Editing a nanobody against a cyanobacterial DUF3136 protein

The target is a DUF3136 domain-containing protein from Cyanobacteriota, and the sequence used may be just one domain of it. Its site is a largely helical surface where hydrophobic side chains lie among charged ones.

Target sequence: MTATAPQAPSITIGELEANYQLYCKALKMLIAEKRTLNKIQKTVCWGKLATLHHCLPRQYKSPDYLYAQLLKAQSTPKA

The binder is a 113-residue nanobody, starting from: DVQLVESGGGLVQPGGSLRLSCAASESIFSSYDMAWYRQGPGEQRELVAVISSRGSTAYADSVKGRFTISRDNAKNMVYLLMSNLRPEDTAVYYCNRLSGSPWGQGTQVTVSS

In silico complex, binder last:
């Protein structure tokens, strides 16, 4: 039993879900602008995505998975 | 590394508008992805709006359509235009790199009748 997430009174899974699109769009922007993975991993958006995946793994993919998926999509080969 | 000074906060009625400003050190500002965060009473600091070094933007759903983030790289400034303010927007607002460190003093926005 290693629950490490004492939550602030107003932070809920619902609040994280409400901002999911912001976190994903920020990740997508950073990849498109060629930020290194190390820099992306230090961002607030990465941390929030990791929390969502931890709490709701069937609904939200990990930030590592999303990074790899988005990087592959943005590296679409030319003809 | 970067030093940040937020300004433009104040007391405003619901439905009102404010423009927040963030002055950053000159160093490598134009290469940074910048963001506004806010921290309400007894809450953790949360991401509100993002602007990339190339000018692309993203917003939390709670503020989308009401807040506009912008930047002026020549002046090392980031702005947050807030419209149609609500009591739940009451917070200390901080600008920073998307990494969220280091922090400035913040600027208080209070939305109350």
């Amino acid at each position: 039993m290693t629950a490490t997430a004492p939550q602030a009174p107003s932070i809920t899974i619902g609040e994280l879900e409400a901002n999911y699109q912001l976190y994903c769009k920020a990740l997508k922007m950073l990849i498109a602008e060629k930020r290194t993975l190390n820099k992306i991993q230090k961002t607030v958006c990465w941390g929030k995505l990791a929390t969502l995946h931890h709490c709701l793994p069937r609904q939200y993919k990990s930030p590592d998975y999303l990074y790899a998926q988005l990087l592959k999509a943005q590296s679409t080969p030319k003809a | 590394d970067v030093q940040l000074v937020e300004s433009g906060g104040g007391l405003v009625q619901p439905g009102g508008s404010l423009r927040l400003s963030c002055a950053a050190s000159e160093s490598i500002f134009s290469s940074y992805d910048m963001a506004w965060y806010r921290q309400g009473p007894g809450e953790q600091r949360e991401l509100v709006a993002v602007i990339s070094s190339r000018g692309s933007t993203a917003y939390a759903d709670s503020v989308k359509g009401r807040f506009t983030i912008s930047r002026d790289n020549a002046k090392n400034m980031v702005y947050l235009l807030m419209s149609n303010l609500r009591p739940e927007d009451t917070a200390v607002y901080y600008c920073n790199r998307l990494s969220g460190s280091p922090w400035g003093q913040g600027t208080q926005v209070t939305v109350s009748s």

Numbering is sequential along each chain, not by an antibody scheme. At the start, the nanobody's CDR loops meet target Lys25, Met29, Leu30, Glu33, Arg35, Thr43 and Val44, while its framework touches Ile11, Leu22 and Val44. All structures are models, and every binding effect is predicted from them rather than measured. Edits always refer to the nanobody, and each design is compared with the baseline, the best design so far.

1. Asp33His/Ser52Tyr. In CDR1, Asp33 touches target Leu30 and forms a salt bridge with Arg35, but lies near the like-charged Glu33. In CDR2, Ser52 hydrogen-bonds to that glutamate. Predicted affinity is lower. The nanobody docks differently, with His33 bonded to the target's Thr43 backbone and Tyr52 against Gly47, Lys48 and Thr51. These contacts apparently fail to replace the old ones.

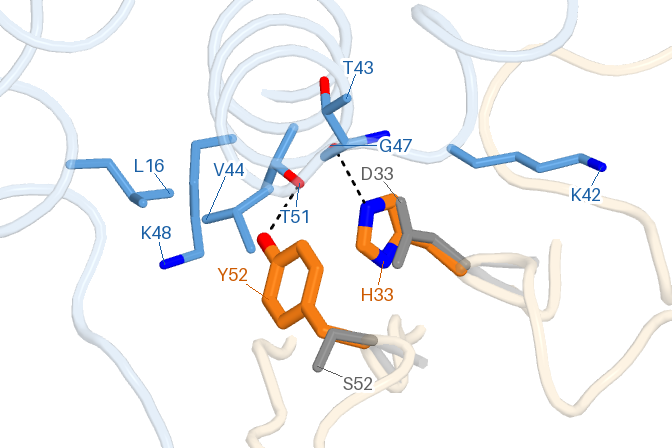
Asp33His/Ser52Tyr near target Thr43, Gly47, Lys48 and Thr51, with the old binder laid onto the new pose, old side chains gray, new ones orange and target residues blue. Here and below, any dashes link polar atoms that lie close in one sampled model; the discussion ignores those that don't recur across predictions.

2. Phe29Asp/Asp33His. Phe29, in CDR1, has no steady target contact, and Asp33 sits between target Arg35 and Glu33. Computed binding goes up, making this the baseline. In a shifted pose, His33 rests on target Met29 and Glu33 and hydrogen-bonds to both, while Asp29 stays free. Binder Val50, Ser56 and Asp61 gain target Leu22, Lys25 and Ala18, respectively, as binder residues 52 to 54 lose their contacts. Removing the repulsion from Glu33 plausibly helps, though neither edit is isolated.

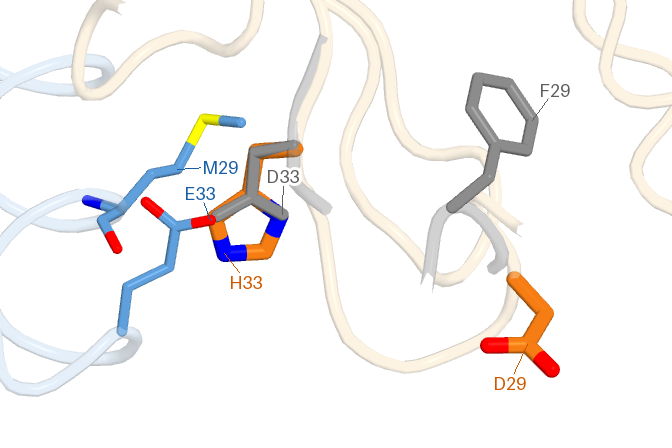
Phe29Asp/Asp33His with target Met29 and Glu33, the old binder laid onto the new pose.

3. Tyr32Gln/Ser56Gly. Tyr32, in CDR1, grazes target Glu33 and Arg35, and Ser56, in CDR2, hydrogen-bonds to Lys25. The pair is predicted to be tolerated, without gain, so the baseline stays. Gln32 remains peripheral and Gly56 loses the bond, perhaps offset by a new one from binder Arg45's backbone to target Lys48.

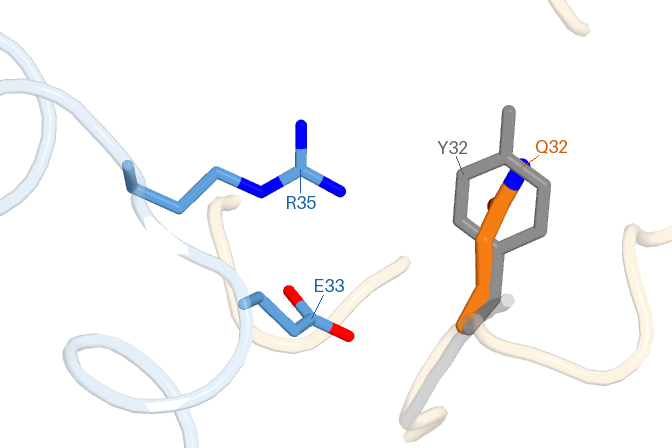
Tyr32Gln beside target Glu33 and Arg35.

4. Tyr59Trp/Ser99Asn. Tyr59, in CDR2, brushes target Leu22, while Ser99, in CDR3, lies against Arg35. Computed binding goes down. Trp59 still only brushes Leu22, and Asn99 has just glancing contact with Leu30, Glu33 and Arg35. A looser fit at Arg35 may be the cost.

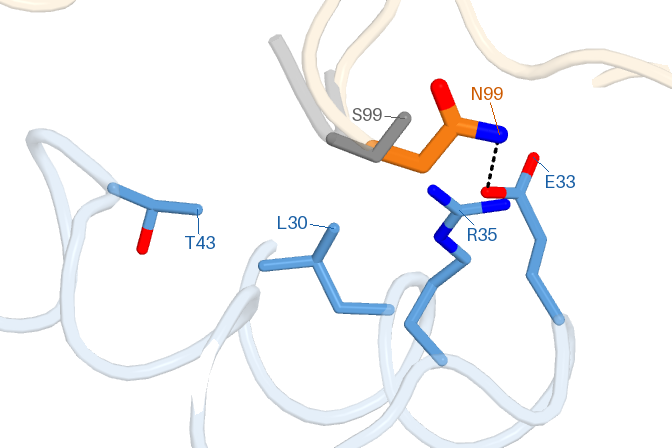
Ser99Asn among target Leu30, Glu33, Arg35 and Thr43.

5. Ala58Leu/Ser99Trp. Ala58, in CDR2, contacts target Lys25, and Ser99 contacts Arg35. Predicted affinity is much lower. Leu58 adds target Leu22, but Trp99 lies on Lys39 instead of Arg35, and binder Ser56 loses its bond to Lys25. The large indole may not fit where serine did.

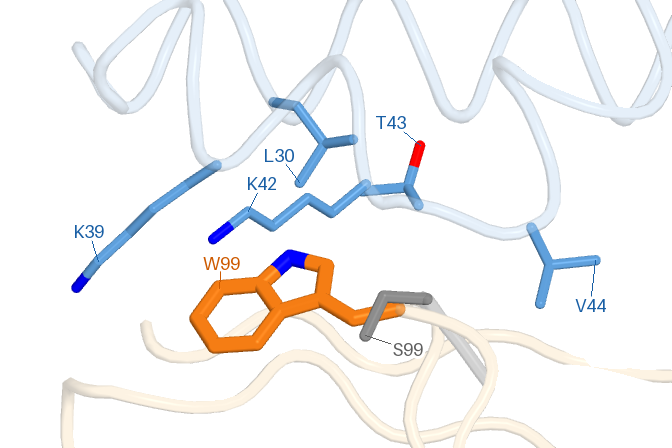
Ser99Trp near target Leu30, Lys39 and Thr43, the old binder laid onto the new pose.

6. Ser52Arg/Ser99Tyr. Ser52 skims target Met29, and Ser99 sits against Arg35. This combination is predicted to be severely damaging. The model finds no reliable docking, so new contacts cannot be read. Either larger side chain could crowd the interface.

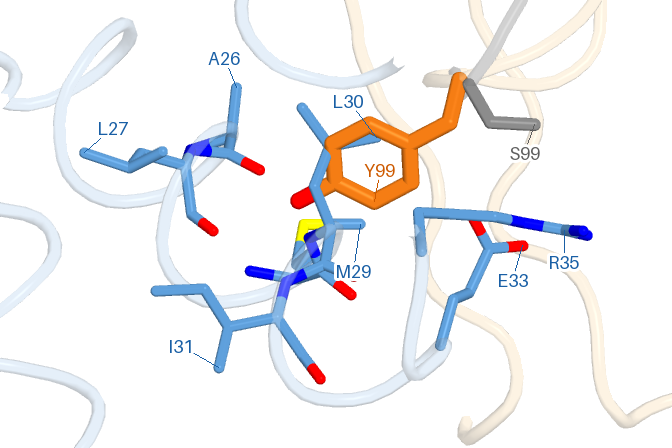
Ser99Tyr near target Leu30, Glu33 and Arg35, the variant laid onto the baseline pose.

7. Ala58Thr/Leu98Thr. Ala58 touches target Lys25, while Leu98, in CDR3, nestles among Ala26, Met29 and Leu30. Computed binding drops sharply, and the nanobody's placement becomes uncertain. A shorter, more polar threonine probably covers that hydrophobic patch poorly, although Thr58 may contribute.

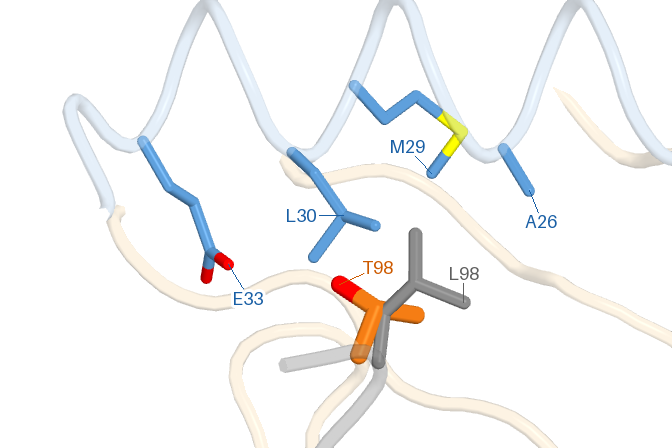
Leu98Thr by target Ala26, Met29 and Leu30, the variant laid onto the baseline pose.

8. Tyr32Ile/Leu98Asp. Tyr32 lies at the edge of target Glu33 and Arg35, and Leu98 covers the hydrophobic patch. Predicted affinity is lower. In a different pose, Ile32 meets target Leu30, Arg35, Lys39 and Thr43, while Asp98 makes only a backbone hydrogen bond with Val44. Burying a carboxylate is costly, which may explain its departure from the patch.

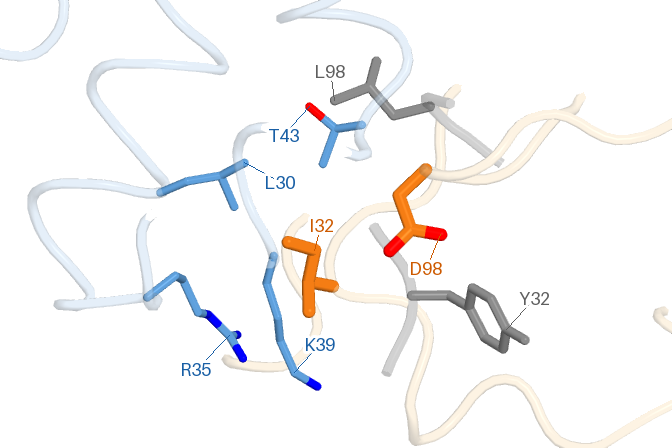
Tyr32Ile/Leu98Asp with target Leu30, Arg35, Lys39 and Thr43, the old binder laid onto the new pose.

9. Ile51Tyr/Ser56Tyr. Ile51, in CDR2, grazes target Met29, and Ser56 bonds to Lys25. Computed binding is about unchanged, and the baseline stands. Tyr51 has no steady contact. Tyr56 and binder Ser52 settle on Met29, seemingly balancing lost contacts with Leu22 and Lys25.

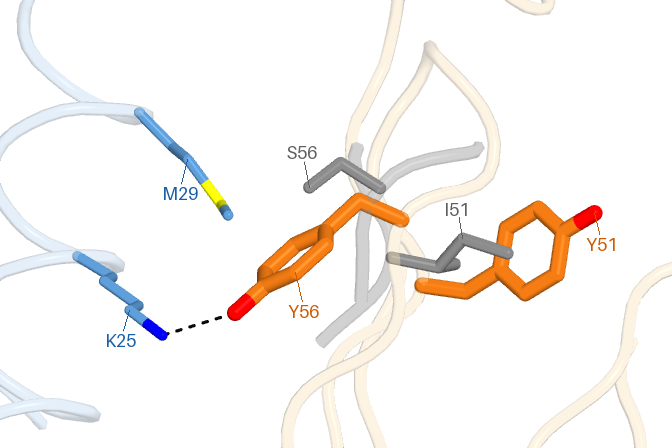
Ile51Tyr/Ser56Tyr with target Lys25 and Met29.

10. Ser31Ile/Ser56Thr. Ser31, in CDR1, lightly contacts target Glu33, and Ser56 holds Lys25. The edits are predicted to be damaging. The pose changes, leaving Ile31 without a steady partner and Thr56 touching Met29 and bonded to Glu33. Losing the Lys25 bond is an insufficient explanation, since designs 3 and 9 tolerate that.

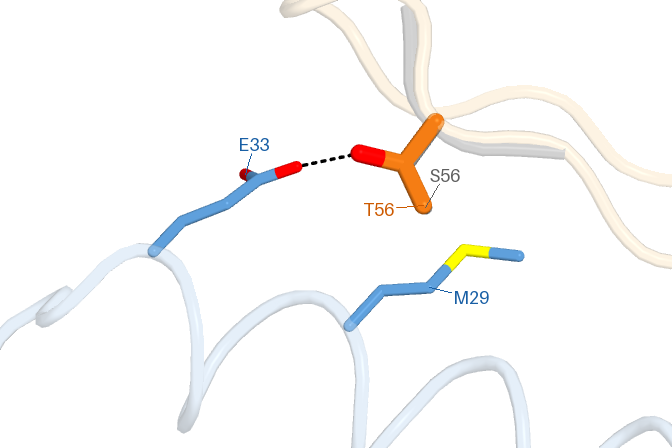
Ser56Thr by target Met29 and Glu33, the old binder laid onto the new pose.

11. Ile51Leu/Leu98Ser. Ile51 brushes target Met29, and Leu98 lies on Ala26, Met29 and Leu30. Predicted affinity is far lower, with no dependable pose. Since position 51 accepts tyrosine in design 9, the small, polar Ser98 is the likelier cause.

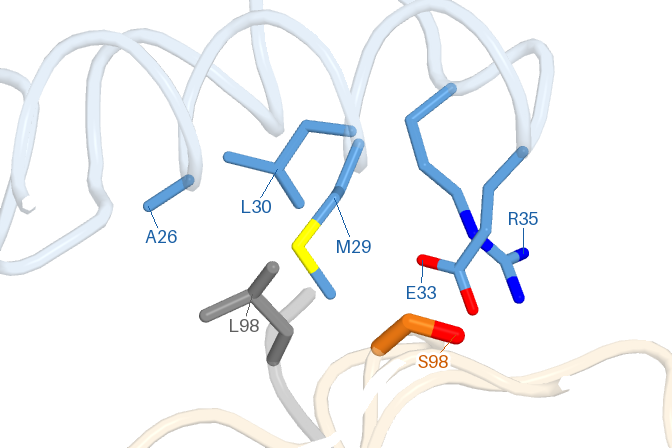
Leu98Ser near target Ala26, Met29 and Leu30, the variant laid onto the baseline pose.

12. Ser56Gly/Thr57Gln. Ser56 bonds to target Lys25, which neighboring Thr57 touches lightly. Here computed binding goes down. The pose shifts, and both new residues merely skim Met29. Gly56 is tolerated in design 3, so Gln57 or the combination may be responsible.

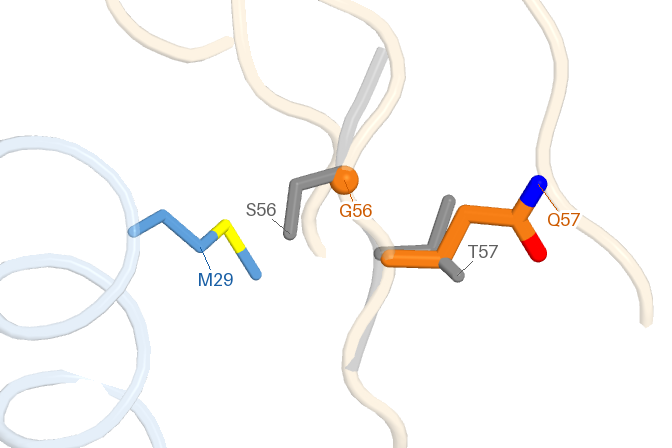
Ser56Gly/Thr57Gln near target Met29, the old binder laid onto the new pose.

13. Ile51Val/Tyr59Trp. The old residues make marginal contact with target Met29 and Leu22, respectively. Predicted affinity holds level, and neither edit is kept. The nanobody docks differently, with Val51 free and Trp59's backbone bonded to target Lys25. This tolerance of Trp59 points toward Asn99 as the problem in design 4, though the changed pose weakens the comparison.

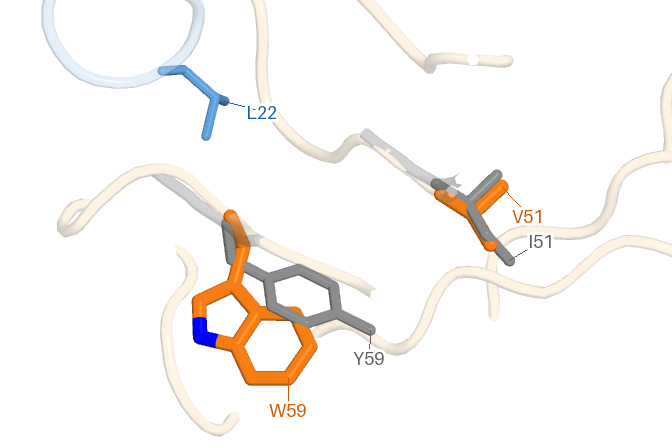
Ile51Val/Tyr59Trp with target Leu22, the old binder laid onto the new pose.

14. Tyr32Trp/His33Arg. Tyr32 grazes target Glu33 and Arg35, while His33 touches and hydrogen-bonds to Met29 and Glu33. The change is predicted to be tolerated, leaving the baseline in place. Trp32 stays marginal, and Arg33 lies along target Met29, Ala32 and Glu33 without histidine's bonds. Binder Ser52 gains Met29 and binder Arg97 forms a salt bridge with Glu33, which may compensate.

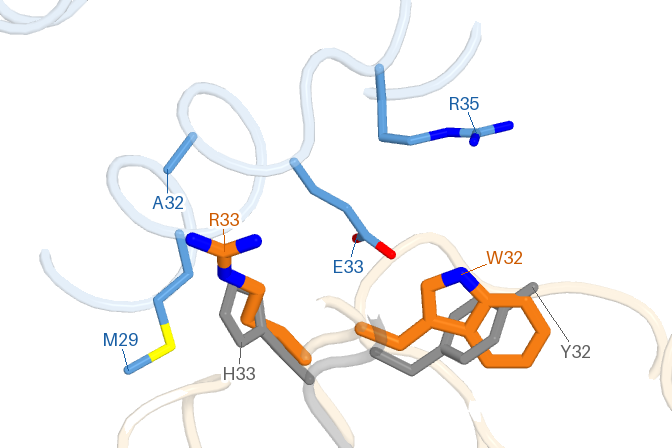
Tyr32Trp/His33Arg by target Met29, Ala32, Glu33 and Arg35.

15. Ala58Leu/Tyr59Pro. Ala58 meets target Lys25, and Tyr59 brushes Leu22. Computed binding hardly moves, so the baseline is retained. Leu58 spans Leu22 and Lys25, while Pro59 remains peripheral. Binder Arg45 and Trp103 gain contacts as Val50 and Ser56 lose theirs, apparently an even trade. Tolerance of Leu58 here further implicates Trp99 in design 5.

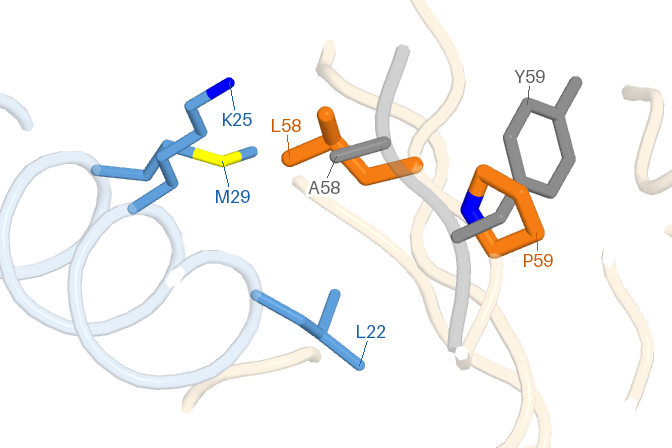
Ala58Leu/Tyr59Pro with target Leu22, Lys25 and Met29.

16. Arg97Thr/Leu98Gln. In CDR3, Arg97 sits near the like-charged target Arg35, and Leu98 occupies the hydrophobic patch. Predicted affinity is much lower. Thr97 has no steady contact, and Gln98 still touches Ala26, Met29 and Leu30. A polar amide probably suits that surface poorly even when it reaches it, though losing Arg97 could also matter.

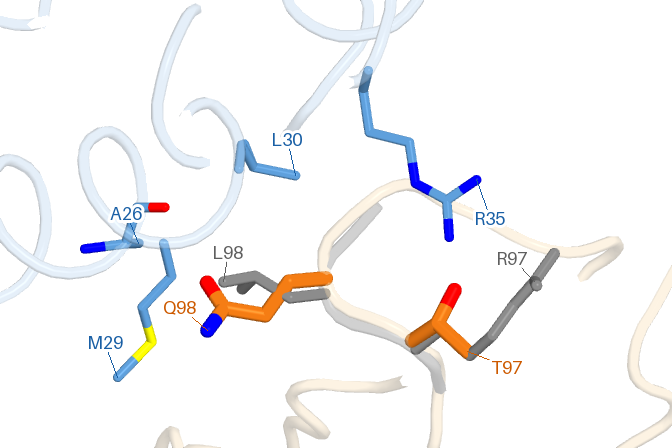
Arg97Thr/Leu98Gln with target Ala26, Met29, Leu30 and Arg35.

17. Asp29Phe/Ala58Asp. Asp29 has no steady target contact, and Ala58 rests on target Lys25. The pair is predicted to be advantageous and becomes the baseline. The restored Phe29 stays free, Asp58 contacts Leu22 and Lys25, and binder Arg45's backbone bonds to target Lys48. A negative charge near Lys25 is plausibly favorable, but no salt bridge is seen, and Phe29 could help indirectly.

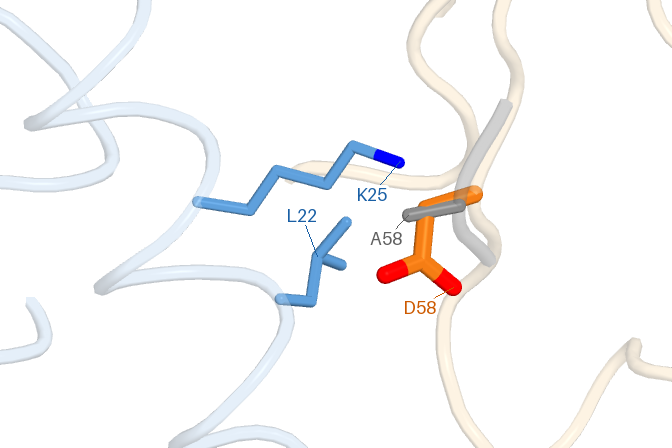
Ala58Asp beside target Leu22 and Lys25.

Design 17 is the best overall, with a confidently modelled interface and far higher predicted affinity than the start. Because position 29 has reverted, it carries only Asp33His/Ala58Asp.

Final sequence: DVQLVESGGGLVQPGGSLRLSCAASESIFSSYHMAWYRQGPGEQRELVAVISSRGSTDYADSVKGRFTISRDNAKNMVYLLMSNLRPEDTAVYYCNRLSGSPWGQGTQVTVSS

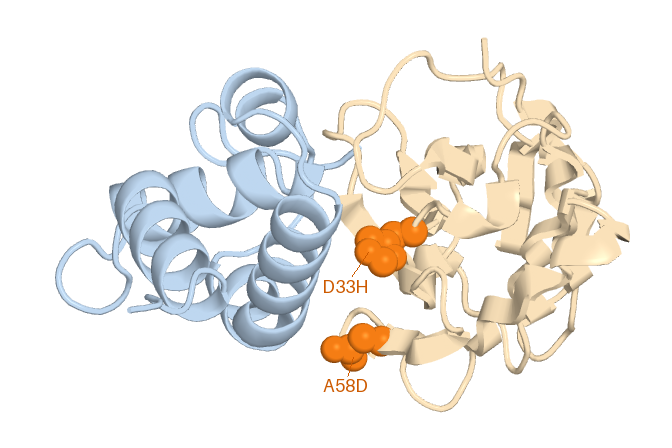
The whole final complex, with the target pale blue, the binder pale orange and side chains that differ from the start as orange spheres.

The predictions favor a binder that covers the target's hydrophobic residues and respects the charges around them. Leucine at binder position 98 suits target Ala26, Met29 and Leu30: every design with a polar or charged replacement has lower predicted affinity, though each carries a second edit. At binder position 33, beside target Met29 and Glu33, histidine is favored and arginine tolerated. At position 58, the best design places aspartate by target Lys25, with binder Ser56 and the Thr57 backbone supplying hydrogen bonds. Binder Leu47 and Val50 cover target Leu22, and Tyr37 and Trp103 cover Val44, although these were never edited. Positions 32, 51 and 59 look more forgiving. The predictions argue against polar side chains at 98, anything bulkier than serine at 99 beside target Arg35, and probably an acid at 33 next to the target's glutamate.